# Design review: a nanobody against glycine cleavage system H protein

The site on the glycine cleavage system H protein of *Uruburuella suis* posed a problem of mixed chemistry. Aromatic and aliphatic side chains lay among several acids, an arginine and glycine-rich loops, so a binder had to cover nonpolar surface while accommodating the charges around it.

Nothing here was measured: all structures and outcomes were computed predictions.

Target sequence: MSASELYIGEDTDRQFVVVDLSKAATWELFERIRDGMAAIVPEYIPQFEGEYAGGVMSISGLQAEAFVQVSQIIMQACSAAVLQPFNADLKTALEADLRFKNAAV

Starting nanobody: QVQLVESGGGLVRPGGSLRLSCAASGSTSHIIRMGWYRQAPGKQRELVARIGRRGRTDYADSVKGRFTISRDNAKNAVYLQMNSLKPEDTAVYYCNATTLRGRLEQYWGQGTQVTVSS

This is the structural model for those sequences.
């Protein structure tokens, strides 16, 4: 089962925050996030790659500082044509996460 | 923690049918997929069927067209309808749930025996 979603984290009611994607968009984001992690949180890459190989793409385990930086990578990636249908959902989900909100304070 | 309770195994003749059930309890809101694996004596445990939170299914080639996985979200349960059973389907069948909370975790039932024999 190939990944076709990005699991962001939990909202304030402890419910999943997940963005549904196409397979092509999922692959595009996987590459960009993994490549960005090398400078941000390289120790997370084995988990990210392992989960993706199992059909799950997730950043729910990132600490707040890494989450913010990876969120910026995702938002910058949204200029790619394959990601454009998902841009509003991605931005909304990332900016609503407590890790993002708390870093803005 | 997730607890899984399986039922529905038994002895059936070739060509018969069985329906396996698995009910999940505990921290079920973080389950992203559930499924069935099987293990025959002397063999490795293999995927039979699984179903994701959006209803996407995946089947082993050996059971396609004969087995159907389904999910009841209200009951946090999954079912495996097994039709046209063959002696080769004889195994212990295990329910599995995968959760995601910062990382993936797997939970397993105790297993239920399915025996297909004349």
């Amino acid at each position: 089962m190939s990944a076709s979603e990005l699991y962001i984290g939990e909202d304030t009611d402890r419910q999943f925050v997940v963005v549904d994607l196409s397979k092509a968009a999922t692959w595009e984001l996987f590459e960009r996030i993994r490549d960005g992690m090398a400078a941000i949180v390289p120790e997370y890459i084995p988990q990210f790659e392992g989960e993706y190989a199992g059909g799950v793409m997730s950043i729910s385990g990132l600490q707040a500082e890494a989450f913010v930086q990876v969120s910026q990578i995702i938002m910058q990636a949204c200029s790619a044509a394959v990601l454009q249908p998902f841009n509003a959902d991605l931005k909304t989900a990332l900016e609503a996460d407590l890790r993002f909100k708390n870093a803005a304070v | 923690q997730v607890q899984l309770v399986e039922s529905g195994g038994g002895l059936v003749r070739p060509g018969g049918s069985l329906r396996l059930s698995c009910a999940a309890s505990g921290s079920t809101s973080h389950i992203i997929r559930m499924g069935w694996y099987r293990q025959a004596p002397g063999k490795q445990r293999e995927l039979v069927a699984r179903i994701g939170r959006r209803g996407r299914t995946d089947y082993a080639d050996s059971v396609k067209g004969r087995f159907t996985i389904s999910r009841d979200n209200a009951k946090n349960a999954v079912y495996l309808q097994m039709n046209s059973l063959k002696p080769e389907d004889t195994a212990v069948y295990y329910c599995n749930a995968t959760t995601l909370r910062g990382r993936l975790e797997q939970y397993w039932g105790q297993g239920t025996q399915v025996t297909v024999s004349s």

Numbering is sequential along each chain and follows no antibody scheme. Residues belong to the binder unless assigned to the target.

In the starting model, Ile32 and Leu100 covered target Tyr7 and Phe16, while Leu104 rested against target Glu51 and Val56. Arg54 formed a salt bridge with target Asp20, as did Arg101 with target Glu10. Each mutant was built on the running best and compared with it.

## R53I

The takeaway for R53I was that predicted binding deteriorated. In CDR2, Arg53 had only grazed target Tyr7 and Val18. Isoleucine settled against target Phe16, and nearby contacts shifted, with Arg56 leaving target Met1. The added nonpolar contact may not have repaid the loss of a positive charge near an acidic surface.

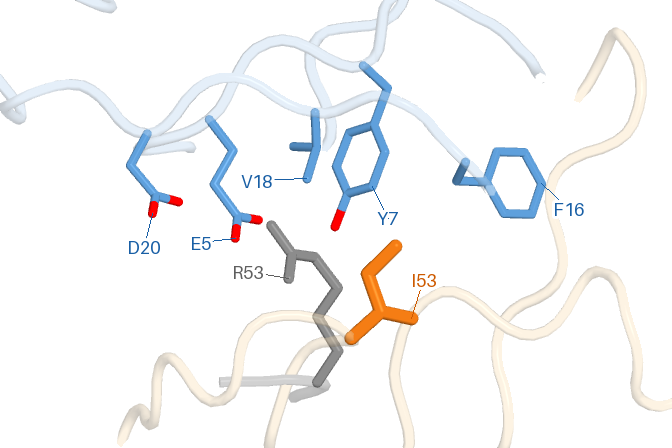
R53I with the old side chain in gray, the new one in orange, and target Tyr7, Phe16 and Val18 in blue. In every panel, a dashed line is a polar contact in that particular model; the description keeps to bonds found in a majority of the models.

## L104R

With L104R in place, the binder was expected to bind far worse. Leu104, in CDR3, had lain against target Glu51 and Val56, its backbone hydrogen-bonded to that glutamate. The mutant could not be placed reliably on the target. Arginine might seem a natural partner for an acid, but the position probably depended on leucine's compact, nonpolar shape.

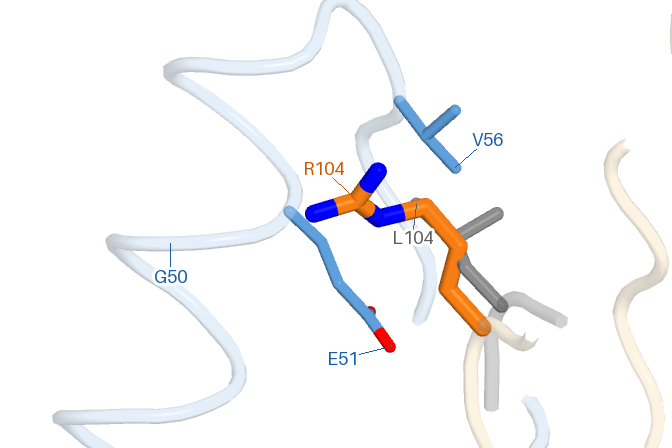
L104R beside target Gly50, Glu51 and Val56.

## S29A

The computed verdict on S29A was that it was inconsequential. Serine and alanine alike only brushed target Phe16 from CDR1, suggesting that the hydroxyl contributed little. The starting design remained the running best.

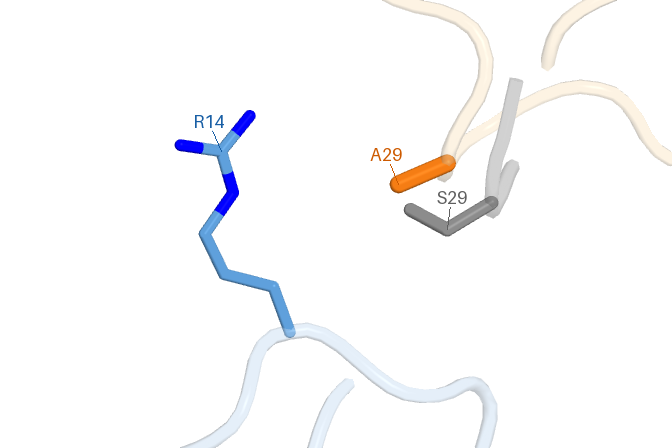
S29A shown with target Arg14.

## S29Q/H30R

The predicted binding outlook for S29Q/H30R was positive, and it became the running best. Gln29 stayed as peripheral as serine. His30 had hydrogen-bonded to target Glu10, whereas Arg30 formed a salt bridge with it, reached the backbone of target Arg14 and still lay against target Phe16. Arginine's reach and charge offered the likelier explanation, although the mutations were not separated.

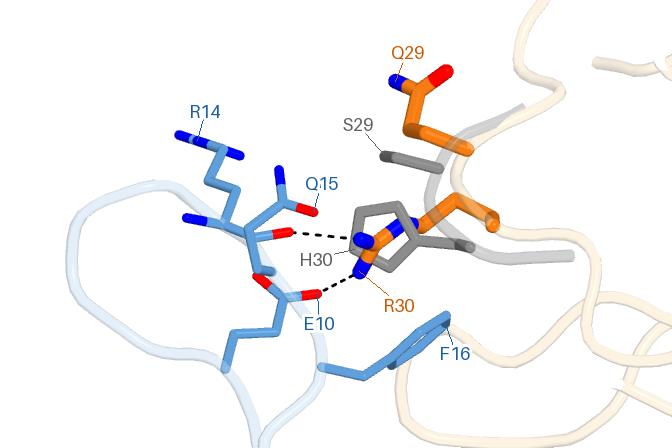
S29Q/H30R near target Glu10, Arg14 and Phe16.

## G52D/L104Y

Once G52D/L104Y was in the sequence, predicted affinity was far lower. Gly52 had scarcely met target Met1, while Leu104 had fitted against target Glu51 and Val56. No dependable bound arrangement emerged for the mutant. Tyrosine may have been too bulky, or aspartate unwelcome near the target's acids.

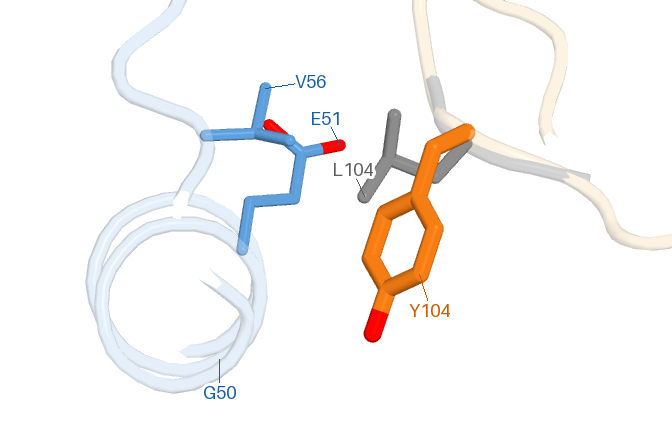
L104Y beside target Glu51 and Val56.

## R53L

For R53L, the modelled result was weaker binding. In the running best, Arg53 now formed a salt bridge with target Glu5, hydrogen-bonded to target Tyr7 and leaned on target Val18. Leucine traded these for contact with target Phe16, and Arg30 lost its bond to the backbone of target Arg14. As with isoleucine, a purely nonpolar side chain seemed a poor substitute.

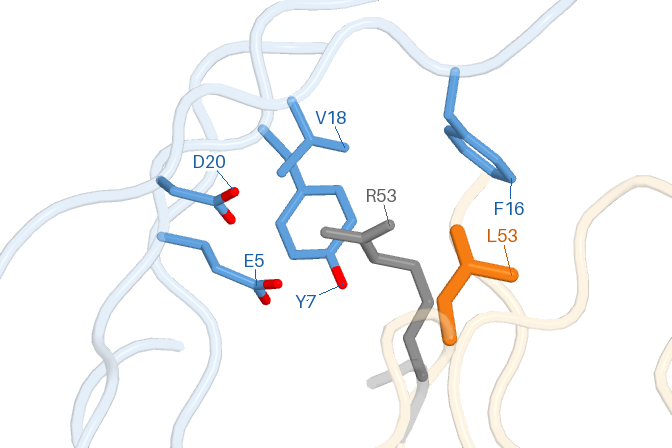
R53L among target Glu5, Tyr7, Phe16 and Val18.

## Q29L/R54H

With Q29L/R54H in place, the binder was predicted to bind worse. Leu29 remained marginal. Arg54 had been paired with target Asp20, which the shorter, mostly neutral histidine hardly reached. Losing that salt bridge plausibly outweighed gains elsewhere, including a new one between Arg101 and target Asp13.

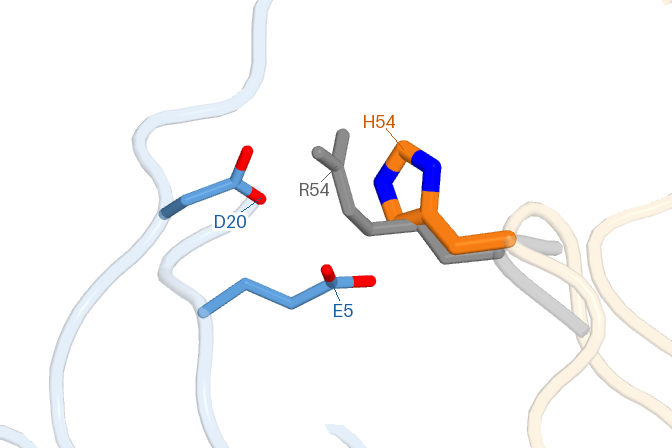
R54H with target Glu5 and Asp20.

## G52P/R54T

The computed verdict on G52P/R54T was strongly detrimental. Threonine also gave up the salt bridge to target Asp20, and proline made no lasting contact where glycine had skimmed target Met1. Proline's restricted backbone may have strained CDR2 as well, but its share of the damage could not be determined.

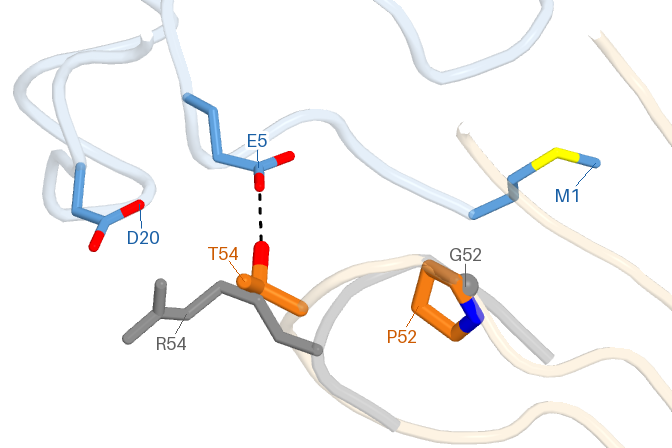
G52P/R54T near target Met1, Glu5 and Asp20.

## T57I/L104R

The predicted outlook for T57I/L104R was sharply negative. Thr57 had made only glancing contact with target Met1, whereas Leu104 had been seated against target Glu51 and Val56. The mutant had no trustworthy placement. L104R alone had behaved the same way, so the result said little about Ile57.

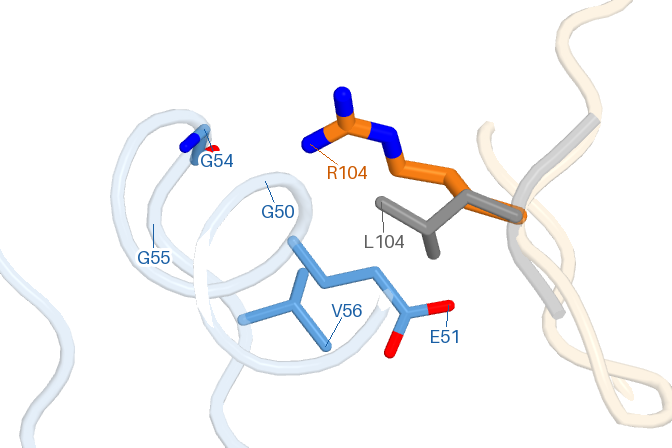
L104R with target Glu51, Gly54, Gly55 and Val56.

## R56F/G102A

Once R56F/G102A was introduced, expected affinity was essentially unchanged, and the pair was not kept. Phe56 gave up arginine's contact with target Met1 and its hydrogen bond to target Ser4, but also removed a positive charge near target Lys23. Ala102 preserved glycine's backbone bond to target Gln47. Arg101 gained a backbone bond to target Ser60, while Arg30 lost its bond to target Arg14. These changes may have cancelled out.

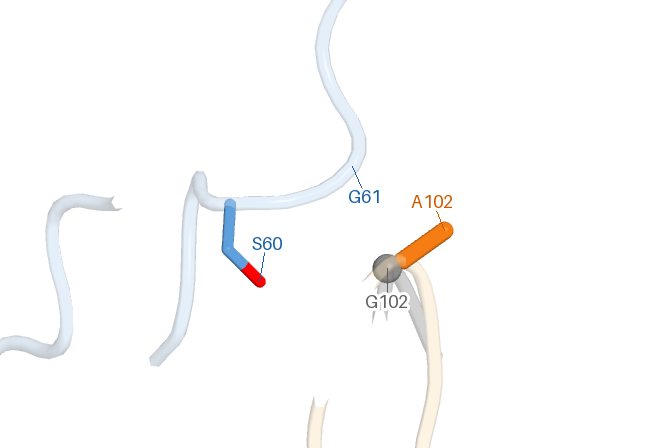
G102A beside target Ser60 and Gly61.

## R30H/E105V

The takeaway for R30H/E105V was a decline in predicted binding. Histidine reduced the salt bridge with target Glu10 to a hydrogen bond and lost arginine's contacts with target Arg14 and Phe16. Neither glutamate nor valine at position 105 engaged the target consistently. This strengthened the case for Arg30, though an indirect effect of Val105 remained possible.

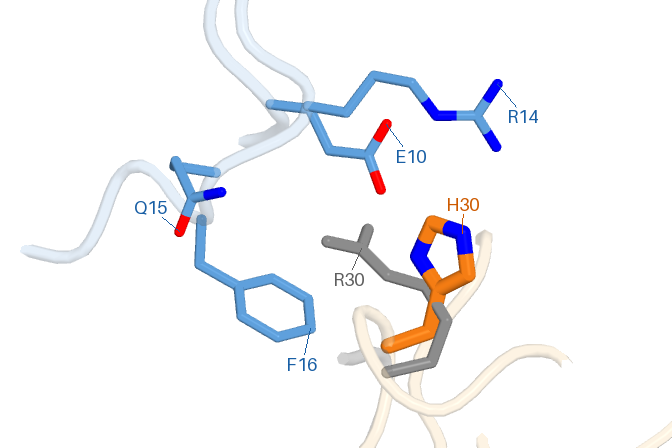
R30H near target Glu10, Arg14 and Phe16.

## G52M/R101D

With G52M/R101D in place, the binder was expected to bind better, and both mutations were carried forward. Arg101 had no persistent partner in the running best. Asp101 formed a salt bridge with target Arg14, despite lying near the like charge of target Glu10. Met52 lightly touched target Glu5 and Tyr7, where glycine had grazed target Met1. The new charge pair was the more visible explanation, but methionine could also have helped.

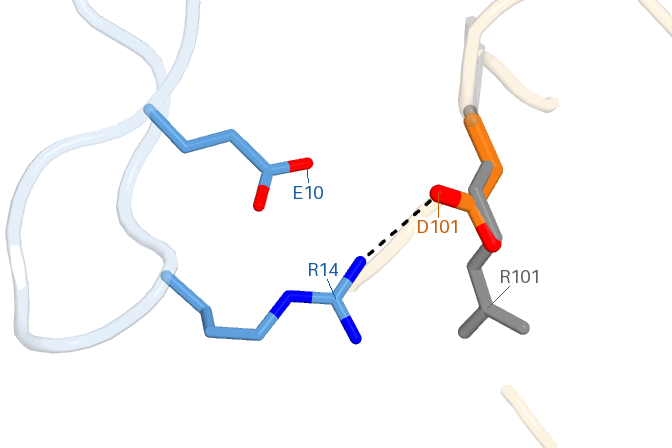
R101D with target Glu10 and Arg14.

## R30H/M52K

The modelled verdict on R30H/M52K was severely detrimental. The mutations removed the arginine that had engaged target Glu10, Arg14 and Phe16, and put a charge in place of the lightly contacting Met52. No reliable complex was obtained. The drop exceeded that of the earlier His30 mutant, hinting that lysine added a cost, although the backgrounds differed.

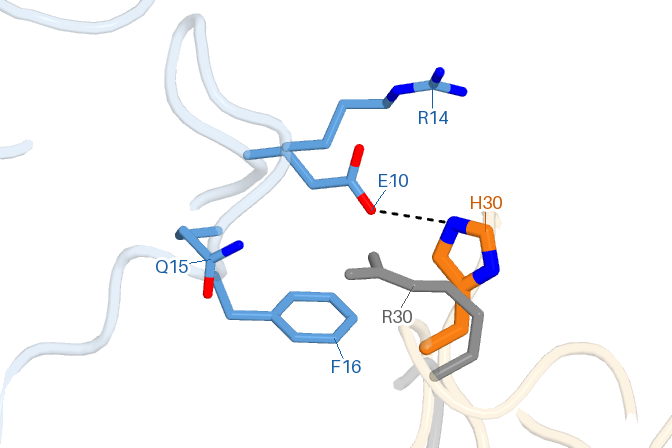
R30H alongside target Glu10, Arg14, Gln15 and Phe16.

## R33K/R53K

The predicted binding outlook for R33K/R53K was negative. Lys33 kept arginine's hydrogen bond to the backbone of target Gly54, and Lys53 lay against target Phe16, as Arg53 by then did. Charge was conserved too, and the contacts did not explain the decline.

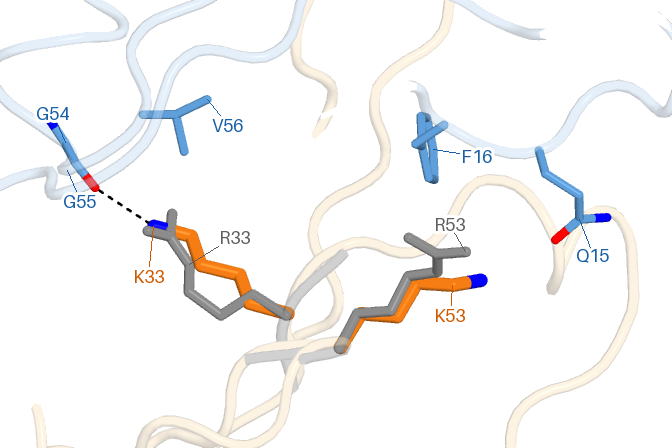
R33K/R53K with target Phe16, Gly54 and Val56.

## R50Y

Once R50Y was in the sequence, predicted affinity was higher, and the mutant became the running best. Arg50 had only skirted target Met1 and Gly54, whereas tyrosine packed against that methionine, as Arg33 now did too. Arg56 replaced Arg54 as the salt-bridge partner of target Glu5. The gain belonged to this single mutation, probably because an aromatic ring suited methionine's polarizable, nonpolar side chain.

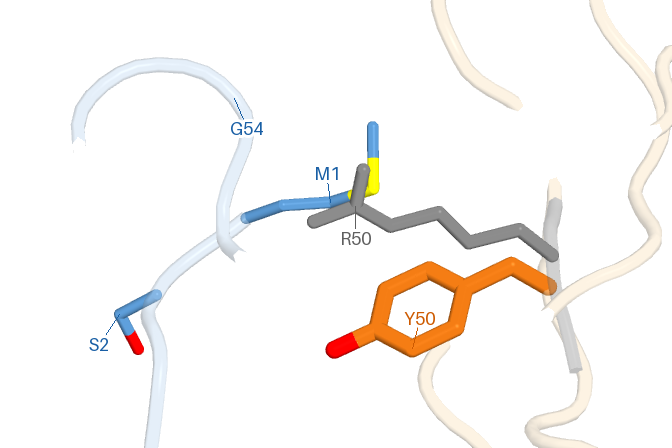
R50Y beside target Met1, Ser2 and Gly54.

## G102L

For G102L, the upshot was poorer predicted binding. Leucine retained glycine's backbone bond to target Gln47, and Asp101 gained one to target Ser60, so the contacts gave no clear cause. Since alanine had been tolerated in a double mutant, the larger side chain may have burdened the CDR3 loop.

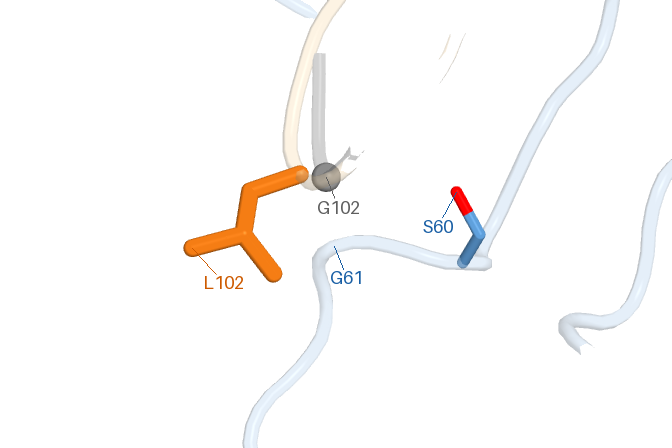
G102L near target Ser60 and Gly61.

## R30D/D101H

With R30D/D101H in place, the binder was modelled to bind far worse. Asp30 paired with target Arg14 but abandoned target Glu10 and Phe16. His101 hydrogen-bonded to target Glu10 and Arg14 in place of aspartate's salt bridge. Although CDR2 gained contacts, Ile32 left target Val56 and Leu100 left target Ser58. The earlier arrangement of charges apparently supported the surrounding packing better.

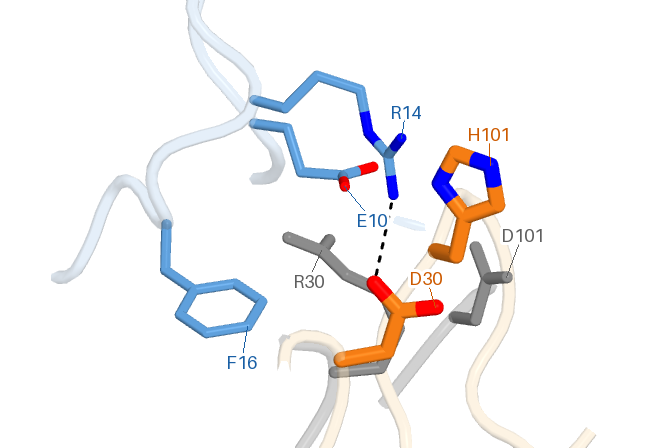
R30D/D101H with target Glu10, Arg14 and Phe16.

## S29Q/H30R/R50Y/G52M/R101D

The best design overall combined these mutations. It ranked far above the starting nanobody, and its interface was predicted with confidence.

Final sequence: QVQLVESGGGLVRPGGSLRLSCAASGSTQRIIRMGWYRQAPGKQRELVAYIMRRGRTDYADSVKGRFTISRDNAKNAVYLQMNSLKPEDTAVYYCNATTLDGRLEQYWGQGTQVTVSS

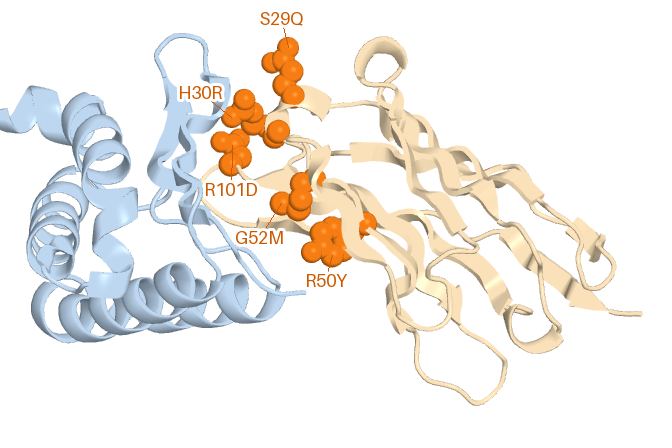
The whole final complex, with the target in pale blue, the binder in pale orange and the side chains changed from the start as orange spheres.

## What the target wanted

The predictions favored nonpolar contacts bordered by charges matched to individual partners. Ile32 and Leu100 covered target Tyr7 and Phe16, though neither was varied, and Leu104 covered target Glu51 and Val56. An aromatic side chain at position 50, against target Met1, was the only improvement isolated by a single mutation.

Around these contacts, the favored charges were Arg30 for target Glu10, Asp101 for target Arg14 and Arg54 for target Asp20, each inferred from paired mutations. Arginine was also preferred at position 53, and Arg33 held the backbone of target Gly54. Position 102 seemed best kept small, and position 52 accepted methionine.

The predictions argued against arginine at 104, branched nonpolar residues at 53, leucine at 102, and lysines at 33 and 53 together. Shorter residues at 30 or 54, tyrosine at 104, and proline or a charge at 52 also fared poorly, although only ever alongside a second mutation.